User: The target is a bacterial anti-sigma factor antagonist.

Target sequence: MEFKNDKMGDYYVVSIAGRLDATTSGELEKQCDIWLSQGEHDIILDMGNLEYISSAGLRSILSSAKKLKRKGGNLHLCGLVGLVAEVLKMSGFAAIFQIFETREQAING

Starting binder: MKIKITADSDVDDLLEALLIRLYKNAIKAYKKASGKKKKQLAELIADVAEALKEAAKKKAAKQ

Predicted structure:
Amino acid sequence: MEFKNDKMGDYYVVSIAGRLDATTSGELEKQCDIWLSQGEHDIILDMGNLEYISSAGLRSILSSAKKLKRKGGNLHLCGLVGLVAEVLKMSGFAAIFQIFETREQAING
Amino acid sequence: MKIKITADSDVDDLLEALLIRLYKNAIKAYKKASGKKKKQLAELIADVAEALKEAAKKKAAKQ
């Protein structure tokens, strides 16, 4: 799983690609610890290149959001497409997170 | 209604609720799907079923 990061205003935008599942979800949680140690508490997760998400992937997003909240920050989601968009809709994830179409909307929202 | 994650949120309980909903809806979507999407939904359904089974084991062990 690949991470690409960009500081955009007050937000740290992280693009993830590939699969977010039991074999990769630990990487996201460890990266969240790194972002927090660097002082980045407000994260936008751009999921536009994510092809698949599993139950472990969903858990890792929830765990990361909780970690950010402990430091007074927030996790926003954007760029959902394909099966990943359907999974988050079918699970009701939108009741928990603000989900935007683009990273630009997430920054301004 | 929106549900907010807080510093005190129980991630396992929240995940279980989402997975129950996902399981039901993924099965409905699977029945309508074909090709690659159907195979991906089958993988997802199996994953969610196993995760719900593990959640039930953890609850039983705590009692």

Reply: Structures and outcomes here are computed, not measured, so real binding may differ.

User: Does replacing the binder's I with M at position 3, I with L at 5, K with H at 37 and L with V at 44 help or hurt binding?

Reply: It helps, by prediction, and this candidate becomes the working design. Binder V44, in the second helix, packs against target L83 and V87, whereas L44 only grazed the surface. H37 trades a salt bridge to target E86 for a hydrogen bond. In the opening loop, M3 loses a backbone hydrogen bond to target A95, and L5 leaves L62 but keeps A65, K66, I96 and F97. Better nonpolar packing may contribute, though no replacement is isolated.

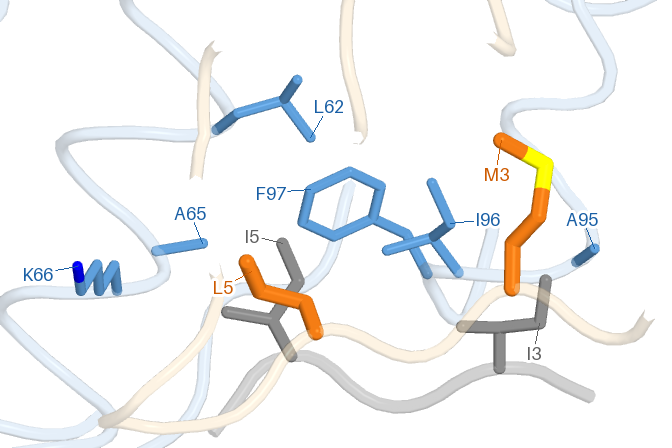
Binder replacements I to M at 3 and I to L at 5 (old gray, new orange) lie near target L62, I96 and F97 (blue). The close-ups each come from a single predicted structure, whose polar contacts are dashed; the description keeps to bonds found in a majority of the models.

User: Would L to A at position 18 with A to K at 29 mature affinity?

Reply: No, predicted affinity stays flat. In the binder's first helix, A18 keeps target S91 and F93 but loses L62 and I96, while K29 gains a salt bridge to target E86. The working design stands.

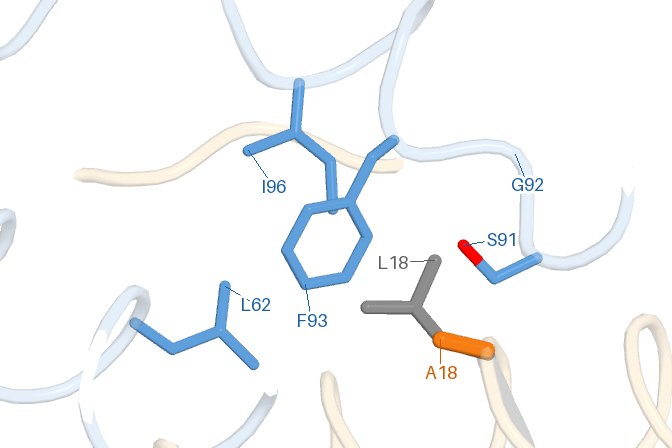
L to A at 18 is shown by target L62, F93 and I96.

User: Do S to E at position 9, A to F at 29, D to S at 47 and A to T at 51 enhance affinity over the working design?

Reply: No, modelled affinity is diminished. Binder E9 keeps the backbone hydrogen bond to target K66, F29 rests against M90, and S47 and T51 both hydrogen-bond to S55. Binder A7 loses target K69, but the contacts offer no clear explanation.

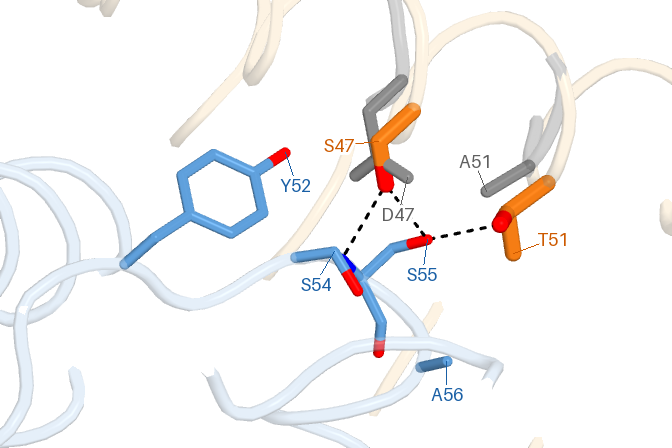
D to S at 47 and A to T at 51 appear with target S54 and S55.

User: Are L to N at position 18 and L to H at 19 worth keeping?

Reply: No, binding is expected to decline. Binder N18 hydrogen-bonds to the backbone of target S91 but abandons L62, F93 and I96, while H19 still meets S55. A polar amide may suit that greasy patch poorly, though H19 could be responsible.

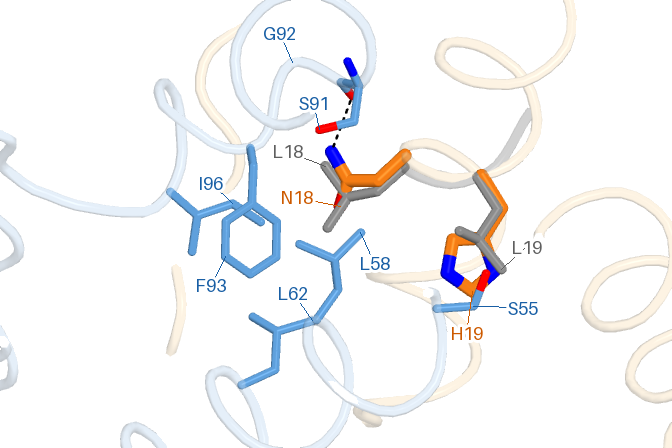
L to N at 18 and L to H at 19 appear with target S55, S91 and F93.

User: Do L to A at position 18 and K to E at 53 give the target a stronger partner?

Reply: No, an equivalent one in the prediction. Binder A18 again loses target L62 and I96, and position 53 makes no lasting contact with either charge. The leucine's reach seems dispensable.

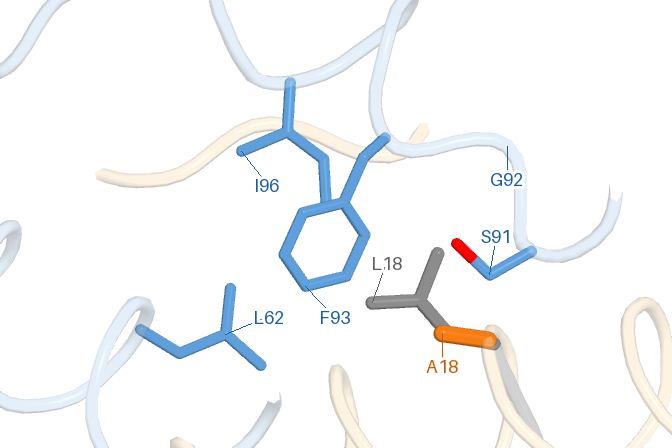
L to A at 18 is drawn with target L62, S91 and I96.

User: What do L to A at position 18, R to M at 21, H to K at 37 and V to L at 44 do to the interaction?

Reply: Nothing notable; it is predicted to hold. Binder A18 covers less surface, M21 loosens from target S91, L44 gives up packing on L83 and V87, and K37 restores the E86 salt bridge. Reverting 37 and 44 has no evident cost in this combination.

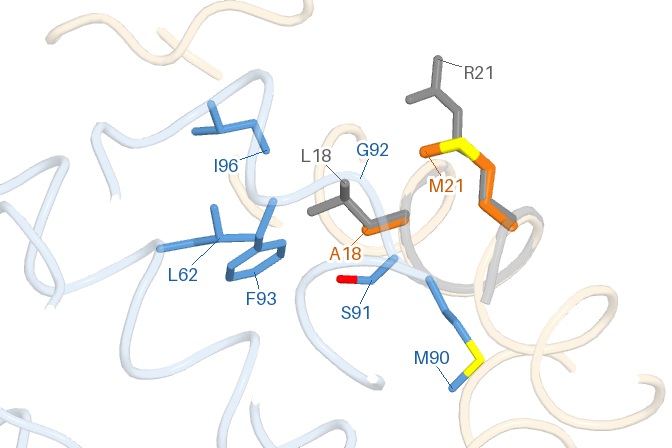
L to A at 18 and R to M at 21 appear near target S91 and F93.

User: Do D to N at position 8, L to F at 18, A to M at 29 and L to V at 41 help or hurt?

Reply: Neither, the model suggests. Binder F18 keeps the leucine's contacts and adds target G92, and M29 reaches M90, while N8 and V41 stay peripheral. Binder L14 loses target L62 and I96, possibly offsetting the gains.

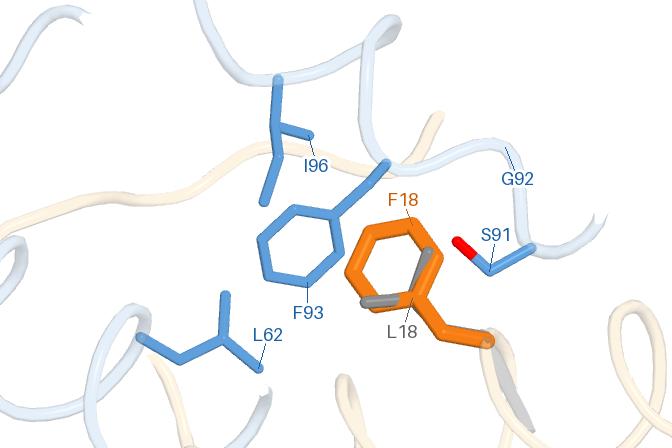
L to F at 18 is shown with target G92, F93 and I96.

User: Would D to N at position 12 with L to T at 22 be affinity-maturing?

Reply: No, computed affinity stays level. Neutral binder N12 hydrogen-bonds to target R59 in place of a salt bridge, and the shorter T22 keeps S91 but loses V87 and M90. Both losses appear tolerable.

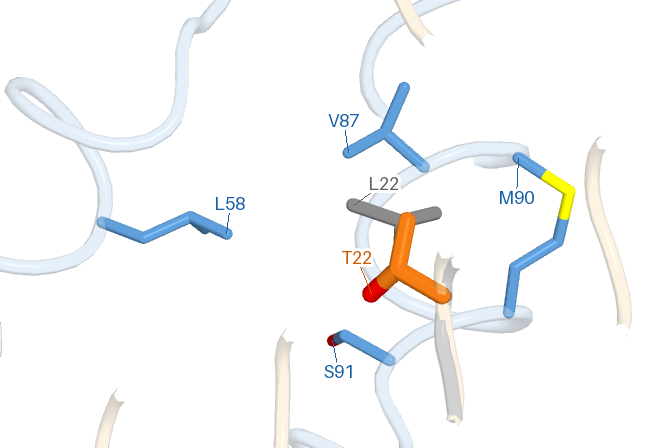
L to T at 22 appears beside target V87, M90 and S91.

User: Is affinity enhanced by S to T at position 9, V to P at 11, N to S at 25 and E to L at 43?

Reply: No, it is predicted to be comparable. Binder T9 keeps the backbone bond to target K66, but P11 largely withdraws from R59, L62 and K66. S25 loses the hydrogen bond to target M90, and L43 the salt bridge to R19. None of the lost contacts looks essential.

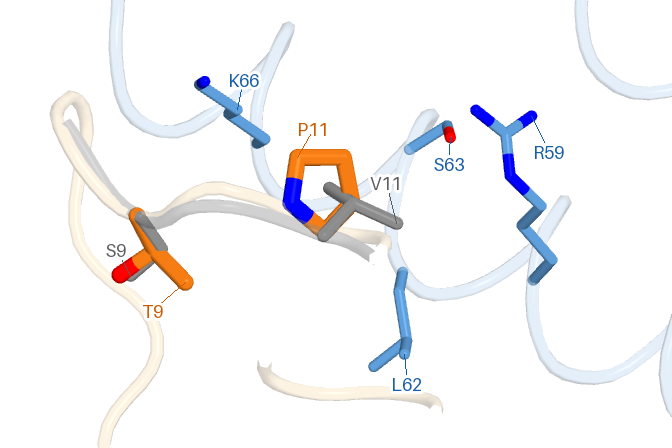
S to T at 9 and V to P at 11 appear near target R59, L62 and K66.

User: Would A to M at position 7, L to G at 18, N to Q at 25 and L to K at 41 be worth adopting?

Reply: Not especially; modelled binding barely changes. Binder G18 sheds its packing and Q25 loses the hydrogen bond to target M90. Meanwhile M7 adds a backbone hydrogen bond to target R70 and K41 a salt bridge to E86, so gains and losses may cancel.

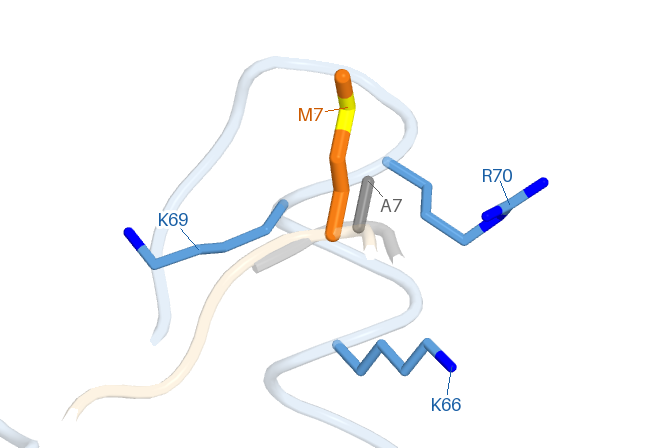
A to M at 7 is drawn with target K66, K69 and R70.

User: Do L to D at position 5, L to S at 19, L to S at 41 and E to F at 43 make a stronger partner?

Reply: No, a far weaker one by prediction. Binder D5 loses target A65, K66, I96 and F97, S19 loses S55, and S41 touches nothing steadily. F43 keeps target Y52 without the R19 salt bridge. Burying a charge against nonpolar residues is costly, which makes D5 a plausible but unproven cause.

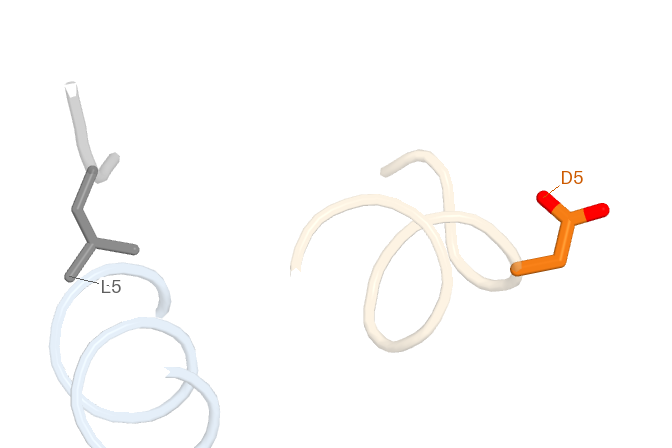
L to D at 5 is shown with the old binder laid onto the new pose and no target residue close enough to draw.

User: How do H to K at position 37 and E to F at 43 affect the interaction?

Reply: It is expected to hold steady. Binder K37 forms a salt bridge with target E86, while F43 loses the one with R19 and stays against Y52. This suggests F43 alone does not explain the previous candidate's drop.

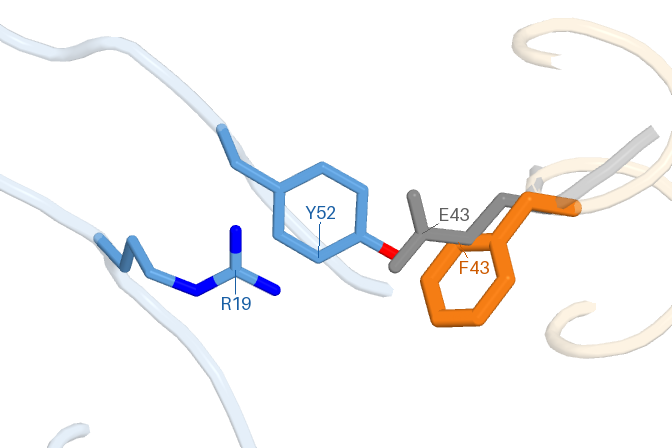
E to F at 43 appears with target R19 and Y52.

User: Do M to Q at position 3, N to L at 25, E to D at 43 and D to A at 47 help or hurt?

Reply: They hurt predicted binding badly. The model cannot place this binder reliably, so its contacts are unknown. In the working design, M3 touches target I96, N25 hydrogen-bonds to M90, E43 pairs with R19 and D47 hydrogen-bonds to S55. Alanine cannot make side-chain hydrogen bonds, so losing D47 may matter.

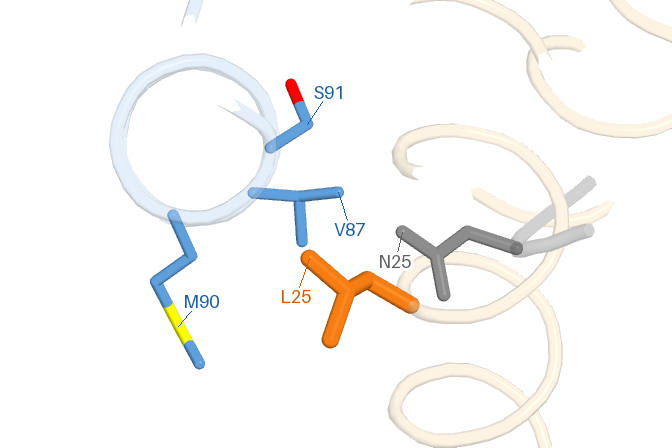
N to L at 25 is drawn near target V87, M90 and S91.

User: Would L to A at position 18, L to Q at 19, L to Y at 22 and A to G at 26 mature affinity?

Reply: No, they sharply erode computed affinity. Binder Y22 retains target V87, M90 and S91, but Q19 slips from S55 and G26 from M90. A18 is tolerated in earlier candidates, so suspicion falls on polar Q19, bulky Y22 or G26, since glycine tends to destabilize helices.

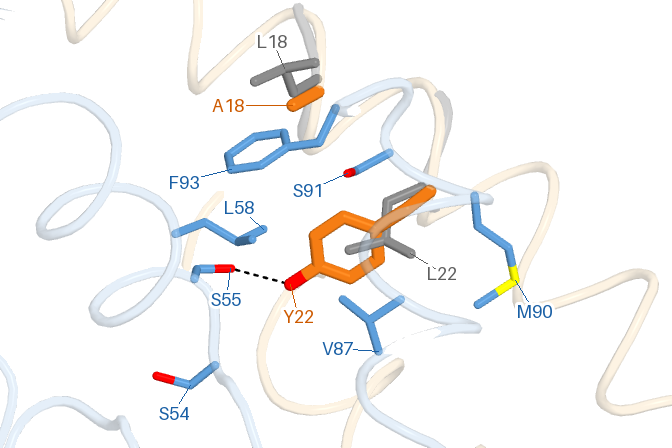
L to A at 18 and L to Y at 22 appear with target V87, M90 and F93.

User: Do M to S at position 1 and E to A at 43 enhance affinity?

Reply: Yes, predicted affinity is enhanced, and this candidate becomes the working design. Binder position 1 has no steady contact before or after, and A43 gives up target R19 and Y52. The contacts do not explain the gain, and neither replacement is tested alone.

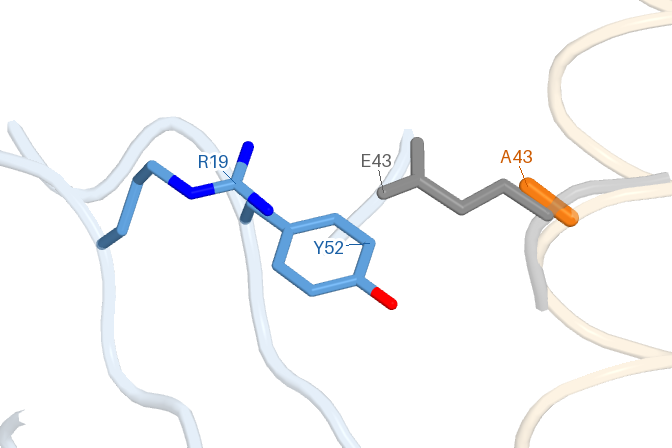
E to A at 43 is shown with target R19 and Y52.

User: Are L to Y at position 14, R to L at 21, L to F at 22 and Q to K at 40 worth keeping?

Reply: No, modelled binding declines. Binder Y14 adds target L62 and F22 adds L58, but L21 leaves S91 and K40 loosens from L83. Binder L5 also loses target K66 and F97, and L15 loses L58, so the larger rings may displace their neighbors.

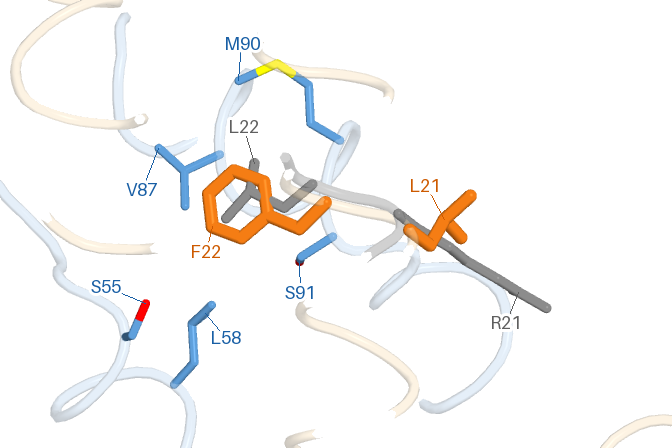
R to L at 21 and L to F at 22 appear near target L58, M90 and S91.

User: Which design is best overall?

Reply: The working design, predicted to bind far better than the start, with a confidently modelled interface. It carries S1, M3, L5, H37, A43 and V44.

Final sequence: SKMKLTADSDVDDLLEALLIRLYKNAIKAYKKASGKHKKQLAAVIADVAEALKEAAKKKAAKQ

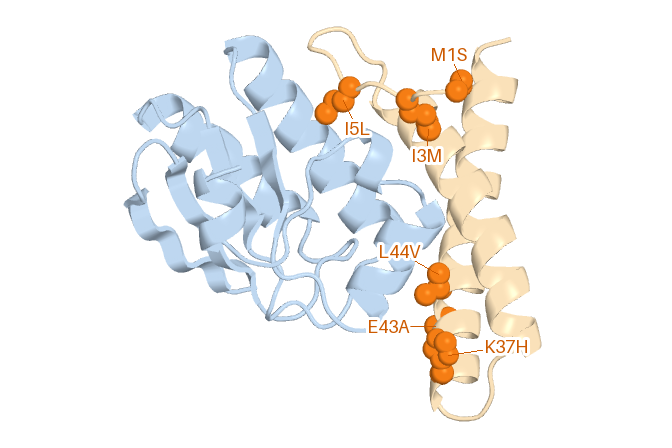
The final complex shows the target in pale blue and the binder in pale orange, with changed side chains as orange spheres.

User: What does this target want from a binder?

Reply: The predictions favor nonpolar side chains along its hydrophobic face: binder L5 against target I96 and F97, L15 against L58 and L62, L22 against V87 and M90, and V44 against L83 and V87. They also favor keeping binder L19 and D47 beside target S55, since every candidate changing either fares worse. Binder position 18 tolerates glycine through phenylalanine, 37 takes histidine or lysine opposite target E86, and salt bridges from 12 and 43 appear optional.

The predictions argue against a charge at binder position 5, asparagine at 18, polar residues at 19, aromatic rings at 22 and glycine at 26. Each warning is an inference, because those replacements all come with others.